# Fitting a nanobody to the loops of the phosphatase primo-2

A loop tyrosine, surrounded by both CDR and framework residues of the binder, is the landmark of this site on low molecular weight phosphotyrosine protein phosphatase 2 (primo-2) from Drosophila melanogaster. The binder is a 120-residue nanobody. All structures and binding effects here are computed predictions, and none has been measured at the bench.

Target sequence: MGKRSQKSSVLMVCVGNLCRSPIAEAVMRDLVARAGLQGEWHVESAGIEDWHSGHQPDERALNVLARHNIEYNGKARVLAPEDFLEFDYIFAMDLSNLAALRRMAPKGTTAKLLILGNFGLKPDERIIEDPYYDIGEASFEEIYRQCSIACRNFLKQARLKQIM

Starting nanobody: EVQLVESGGGLVQPGGSLTLSCAASGSTVRIYSLAWYRQAPGKKRELVAGITASGATKYADSVKGRFTISRDNAKNSVYLQMNSLRAEDTAVYYCAAHTSSEPHQHTDYWGQGTLVTVSS

Co-folded model of the target and the binder:
Amino acid sequence: MGKRSQKSSVLMVCVGNLCRSPIAEAVMRDLVARAGLQGEWHVESAGIEDWHSGHQPDERALNVLARHNIEYNGKARVLAPEDFLEFDYIFAMDLSNLAALRRMAPKGTTAKLLILGNFGLKPDERIIEDPYYDIGEASFEEIYRQCSIACRNFLKQARLKQIM
Amino acid sequence: EVQLVESGGGLVQPGGSLTLSCAASGSTVRIYSLAWYRQAPGKKRELVAGITASGATKYADSVKGRFTISRDNAKNSVYLQMNSLRAEDTAVYYCAAHTSSEPHQHTDYWGQGTLVTVSS
């Protein structure tokens, strides 16, 4: 009887699923692919609010990803109660997102609800701030940098089975 | 097209109060968020406060506890109550509307601005 593989699943969450969580999703998916792990990892993103469901990400997020040679074709969707049972890890970008996740989590939730930036970022950088109201693309590039560090460190820790 | 008209700017003494108003008109596009930005001479334009259709707010650290943003969805209007005004609040204040439409376009609309001067 051979050992069965279990695919790990990650859901990246922010308020609108337009700015931060698409970048985090794209970065994590790219890292998984570059490591040859796409058969072992499933990555999605979702929003706390449904206002933007069906819309593509903020153009600034798409531009930053394109500058880093990452293609993204996802559309915004709202977080569903089933996600808390179907995903192994659900990542908040900031403390407000985490609080919302905890309020929304149904009884019997099996997903680990975590702050993405707790993985490898310095204490003063661990909050991935909402760039929505910012002018220009500089904050989106910073979010890309934060996500790159955090996703890489998370993947390393997960592969070493060091995540509680 | 969304057209934004600010009002309520003026001269006020330090410690005083002022209410800015902005009305959005001429649009069939759903307005997700309305916001106030400001620009002092020689400075970059910065967010003061934003509010979504659901009522979620964000404030710049420099104005927390002193400014309150509110919104009337029926009128597509946004208000900024400014209390405990300081000289550093002197700026042109701009109303902005952030929309989402099909095909997916990130369109920001800006008003022409209203001057707030905080001076003795």

Numbering runs sequentially along each chain, without an antibody scheme. The landmark is target Tyr133, which lies against binder Ser33, Ala35, Tyr37, Leu47, Lys58 and His98. Elsewhere, CDR1 and CDR2 meet target Glu49 and Trp51, while CDR3 runs past target His55, Gln56 and Asp58. Each round modifies the current lead, initially this starting design.

## Round 1: Q105V

The Q105V variant's predicted grip on the target is far looser than before. Binder Gln105, in CDR3, has no persistent contact with the target, yet with valine there the complex cannot be modelled reliably. No lost glutamine contact explains this; perhaps the β-branched valine restricts the shape of the loop. Gln105 stays.

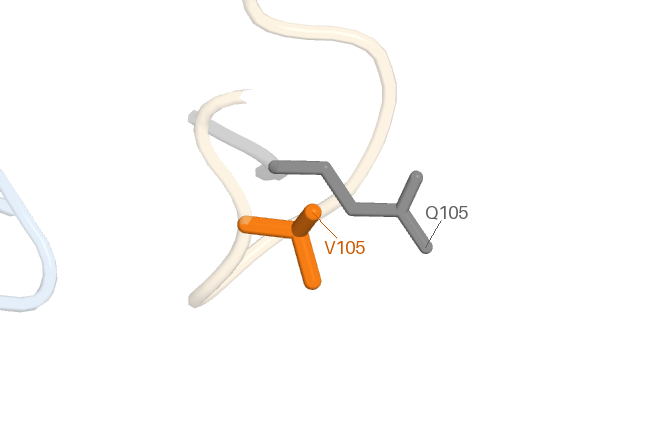
Close-up of Q105V, with the old side chain gray and the new one orange; target residues, otherwise blue, are too distant to be drawn. Each close-up shows one of several predicted models, with close polar atoms joined by dashes; the text follows the consensus of the predictions, so the two can differ.

## Round 2: Q105N

The computed affinity of the Q105N variant, set against the current lead, comes out about even. Asparagine keeps the amide on a shorter stem and likewise finds no lasting partner. Binder His98 loses its packing against target Tyr133, and binder His104 against target His55, at no evident cost. The lead is unchanged.

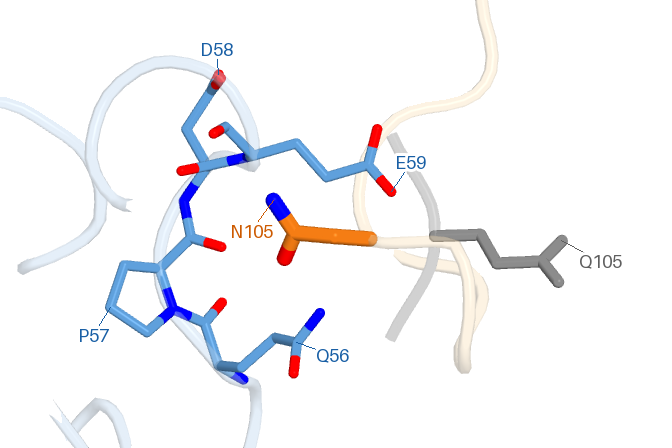
Q105N with target Gln56, Pro57, Asp58 and Glu59.

## Round 3: Q105G

Q105G leaves the binder's modelled hold on the target slightly tighter. Glycine only grazes target Gln56 and Pro57, but its neighbours adjust: binder His106 gains a hydrogen bond to target Asp58, while binder His104 comes away from target His55 and Gln56. Backbone freedom may let the loop settle, which would also fit the tolerance of asparagine and the trouble with valine. Q105G is carried forward.

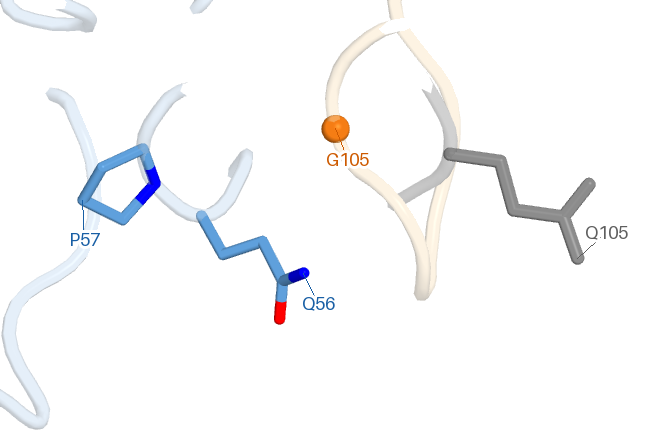
Q105G with target Gln56 and Pro57.

## Round 4: Y32R and H106Y

With Y32R and H106Y installed, the nanobody is predicted to be a far inferior binder. In the lead, binder Tyr32 of CDR1 hydrogen-bonds to target Glu49 and nestles among target Trp51, His52 and Tyr132. Binder His106 bonds to target Asp58 and also touches target Tyr132.

The variant has no dependable binding geometry. Arginine may fill an aromatic niche poorly, and tyrosine may be too bulky to reproduce the histidine's bond, but the effects cannot be separated. Neither substitution is kept.

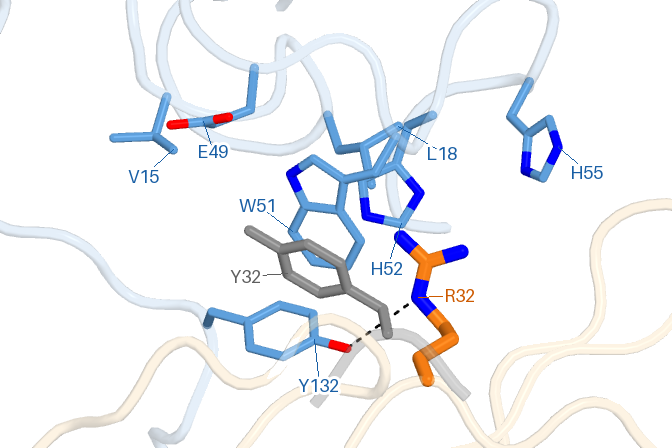
Y32R among target residues including Glu49, Trp51, His52 and Tyr132.

## Round 5: E102T

For E102T, predicted binding stays about where it was. Binder Glu102, in CDR3, only brushes target His55 in the lead, and threonine has no stable contact. Elsewhere, binder Ser100 gains a hydrogen bond and packing with target Trp51, and binder Pro103 meets target Leu18, but binder His106 lets go of target Asp58. These changes plausibly cancel, and Glu102 is retained.

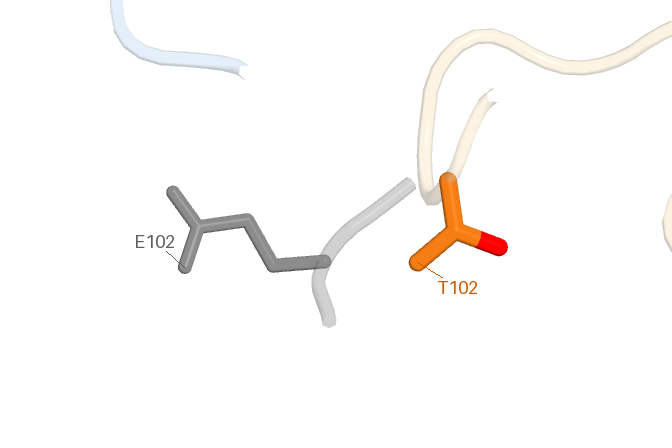
E102T, with the old binder laid onto the new pose and no target residue near enough to draw.

## Round 6: G50N

The G50N variant's grip is predicted to be far looser than the current lead's. Binder Gly50, at the start of CDR2, makes glancing contact with target Tyr133, and the backbone of adjacent binder Ile51 hydrogen-bonds to that tyrosine. With asparagine, no convincing complex forms in the model. A side chain here probably takes up room that the ring needs, so the lead keeps its glycine.

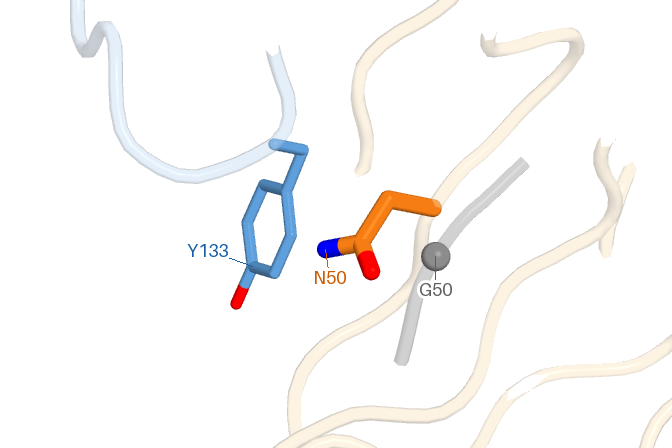
G50N with target Tyr133.

## Round 7: A56R and H106R

The predicted affinity of the A56R and H106R variant comes out ahead of the current lead's. Binder Ala56, in CDR2, has no regular partner, whereas arginine reaches target Glu49 and forms a salt bridge. In CDR3, Arg106 replaces the histidine's hydrogen bond to target Asp58 with a salt bridge, still rests against target Tyr132, and adds a hydrogen bond to that residue's backbone. Binder Ser33 also gains a hydrogen bond to target Tyr133.

Pairing long, positive side chains with the target's carboxylates seems to outweigh the closeness of binder Arg106 to the like charge of target Arg60. Neither substitution can be credited alone, and both go forward.

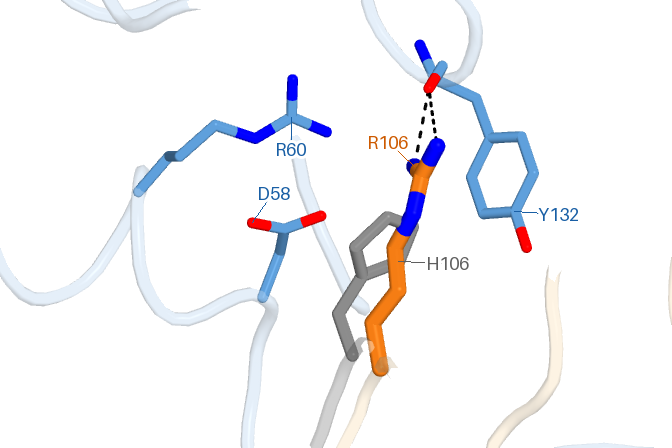
H106R with target Asp58, Arg60 and Tyr132.

## Round 8: S33A and S100W

Together, S33A and S100W leave the computed hold tighter than the current lead's. In CDR1, Ala33 gives up the serine's hydrogen bond to target Tyr133 but stays against it. In CDR3, Trp100 trades a hydrogen bond to target His55 for packing across target Trp51, His55 and Gln56.

The indole covers surface that serine cannot reach, and alanine may be a comfortable neighbour for an aromatic ring. Either could account for the gain, and both join the lead.

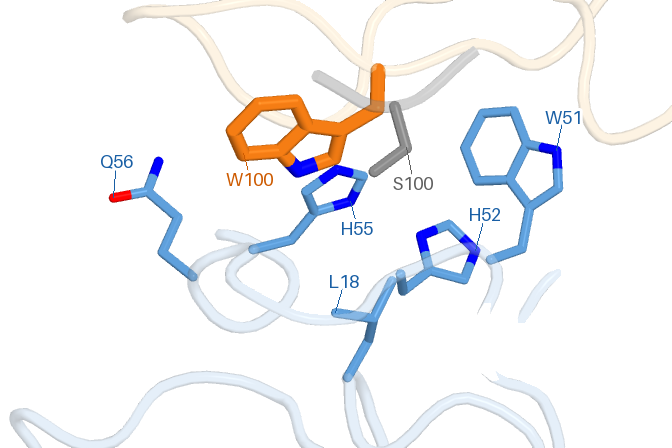
S100W with target Leu18, Trp51, His52, His55 and Gln56.

## Round 9: G105L

With G105L in place, the nanobody is expected to be an inferior binder. Where binder Gly105 skims target Gln56, leucine lies against target Glu59. Binder Trp100 gains contacts with target Leu18 and His55, and target Trp51 picks up binder Ala53 while losing binder Arg30.

The added contacts do not account for the decline. A greasy side chain beside a carboxylate offers little, and reduced loop flexibility would agree with the earlier results at this position. Gly105 remains.

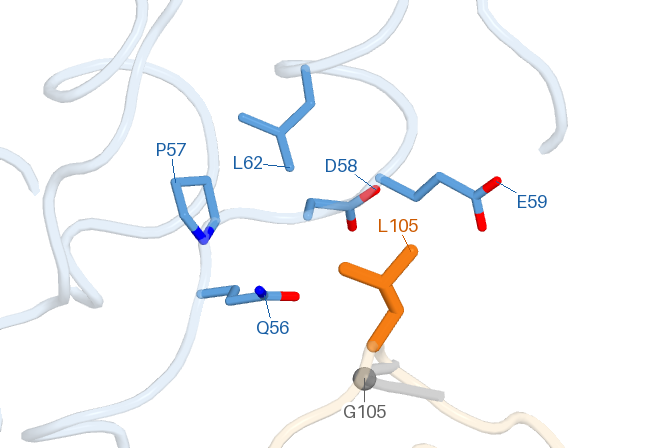
G105L with target Gln56, Pro57, Asp58, Glu59 and Leu62.

## Round 10: A53H

As for A53H, modelled binding stays essentially put. Binder Ala53, in CDR2, has no sustained contact in the current lead, while histidine reaches target Trp51. Binder Tyr32 also gains packing with target Glu49, and binder Arg106 with target Asp58. Shielding a polar imidazole from water may cost about what the contacts return. The substitution is not adopted.

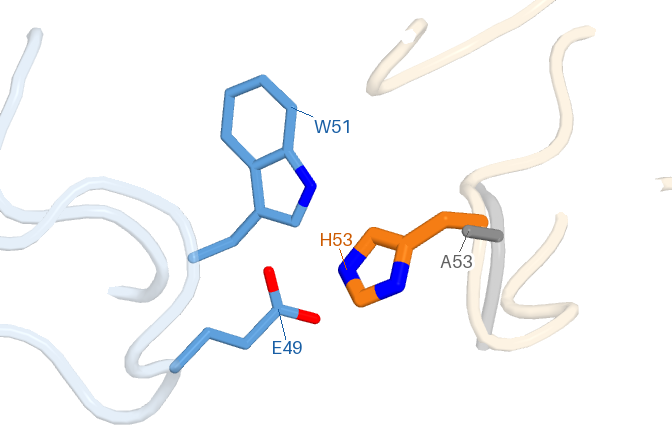
A53H with target Glu49 and Trp51.

## Round 11: G50N and W100S

The variant carrying G50N and W100S has a far looser predicted grip than the current lead, and it cannot be placed on the target with confidence. Serine removes the binder indole that covers target Trp51, His55 and Gln56, while asparagine again fills the space beside target Tyr133. G50N alone is similarly damaging in round 6, so it may be sufficient here, and the share of W100S is unknown. Both are set aside.

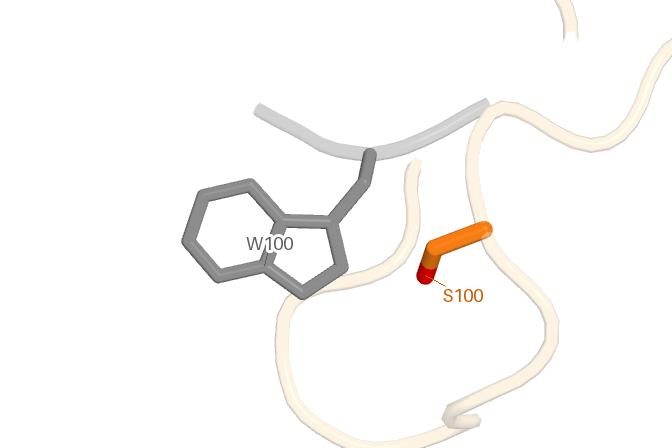
W100S, with the old binder superposed on the new pose and no target residue within drawing range.

## Round 12: A53W

Set against the current lead, the A53W variant's computed affinity comes out roughly level. Unlike alanine, binder Trp53 spans target Glu49 and Trp51. Binder Tyr32 and Arg106 gain the same packing as with histidine, but Tyr32 loses touch with target His52. The large ring may disturb its neighbour enough to offset what it adds. The lead still carries Ala53.

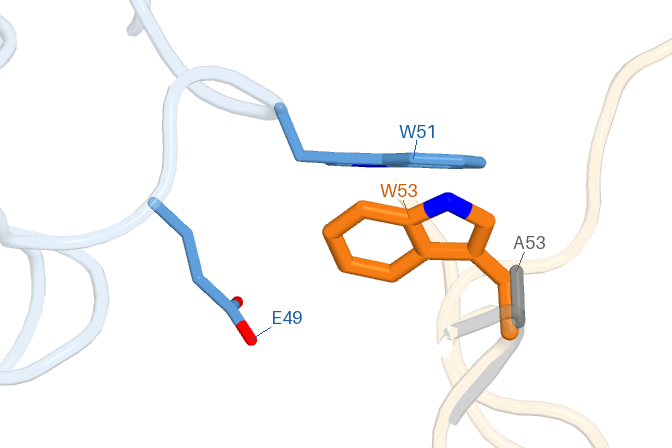
A53W with target Glu49 and Trp51.

## Round 13: W100S and R106Q

W100S and R106Q leave the predicted hold far looser, with no trustworthy arrangement of the complex. Serine cannot reproduce the broad packing of binder Trp100 around target His55, and neutral glutamine cannot make the salt bridge from binder Arg106 to target Asp58. Earlier leads manage with Ser100, so the collapse probably involves the glutamine or the simultaneous loss of both CDR3 anchors. The lead is unchanged.

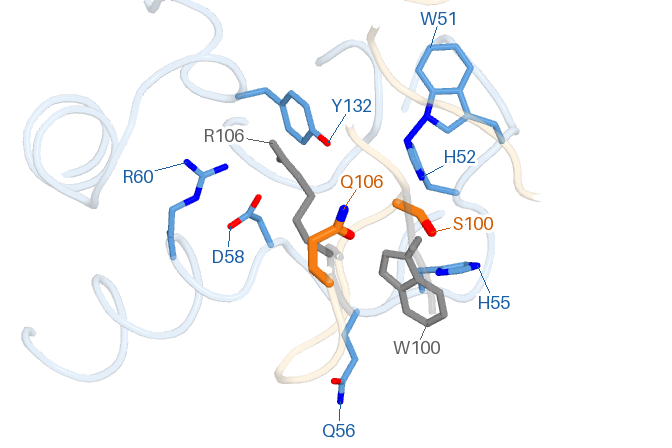
W100S and R106Q with target residues including Trp51, His55, Asp58, Arg60 and Tyr132.

## Round 14: A53Y

With A53Y installed, the nanobody is predicted to be a slightly superior binder. Binder Tyr53 leans on target Trp51, which alanine does not consistently reach. Binder Tyr32 and Arg106 again gain packing with target Glu49 and Asp58, respectively, while binder Tyr37 loses its packing against target Tyr133 but keeps its hydrogen bond.

Tyrosine may offer more ring surface than histidine with less crowding than tryptophan, though their contacts are too similar to explain the small margin firmly. A53Y is carried forward.

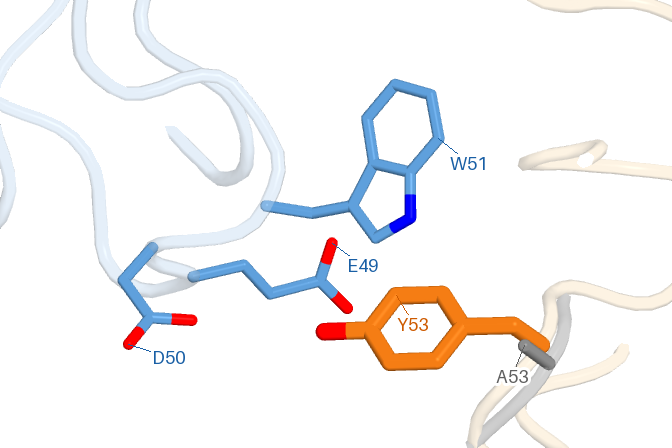
A53Y with target Glu49, Asp50 and Trp51.

## Round 15: Y32S

For Y32S, predicted binding goes down. Binder Tyr32 hydrogen-bonds to target Glu49 and fits against that residue and target Trp51, His52 and Tyr132; serine offers only a hydrogen bond to target Trp51. Binder Arg30 finds new hydrogen bonds to target His55 and the backbone of target Trp51, and binder Ala33 meets target Tyr132. These apparently cannot replace a ring that fills the aromatic niche. Tyr32 stays.

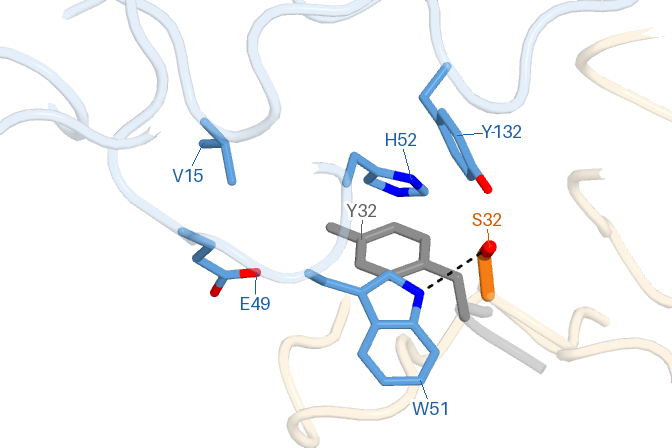
Y32S with target Val15, Glu49, Trp51, His52 and Tyr132.

## Round 16: G50M

The G50M variant's modelled grip is far looser than the current lead's. Binder Gly50 lightly touches target Tyr133, and with methionine no credible docking emerges. Since polar asparagine and flexible, hydrophobic methionine fare alike, the likely problem is lack of room. Gly50 is retained.

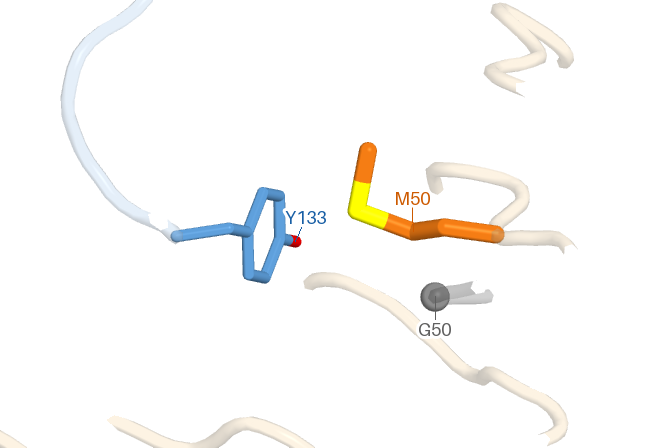
G50M with target Tyr133.

## The resulting design: S33A, A53Y, A56R, S100W, Q105G and H106R

The best design of the series is the lead from round 14. It is predicted to bind far better than the starting nanobody, and its interface is modelled with confidence.

Final sequence: EVQLVESGGGLVQPGGSLTLSCAASGSTVRIYALAWYRQAPGKKRELVAGITYSGRTKYADSVKGRFTISRDNAKNSVYLQMNSLRAEDTAVYYCAAHTWSEPHGRTDYWGQGTLVTVSS

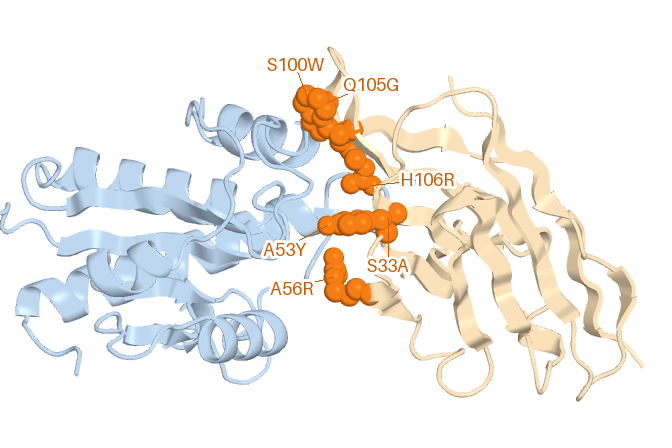
The whole final complex, with the target pale blue, the binder pale orange and the side chains that differ from the start as orange spheres.

## What this target wants from a binder

The predictions favor a close-fitting pocket for target Tyr133, with glycine at binder position 50, small residues at 33 and 35, and binder Leu47, Lys58 and His98 around the ring. Beside it, the binder's framework residues Tyr37, Arg45 and Trp110 cover target Ile135. Of these positions only 33 and 50 are varied, so the others' roles rest on modelled contacts.

Around target Trp51, His52 and His55, they favor aromatic side chains: tyrosine at binder position 32, tryptophan at 100 (introduced alongside Ala33) and, by a slight margin, tyrosine at 53. Target Glu49 and Asp58 are well matched by arginines at binder positions 56 and 106, whose benefit is seen as a pair. Glycine has a small advantage at binder position 105, probably through the shape of CDR3.

The predictions argue against adding bulk at binder position 50, placing valine or leucine at 105, removing the ring at 32, or stripping away Trp100 and Arg106 together.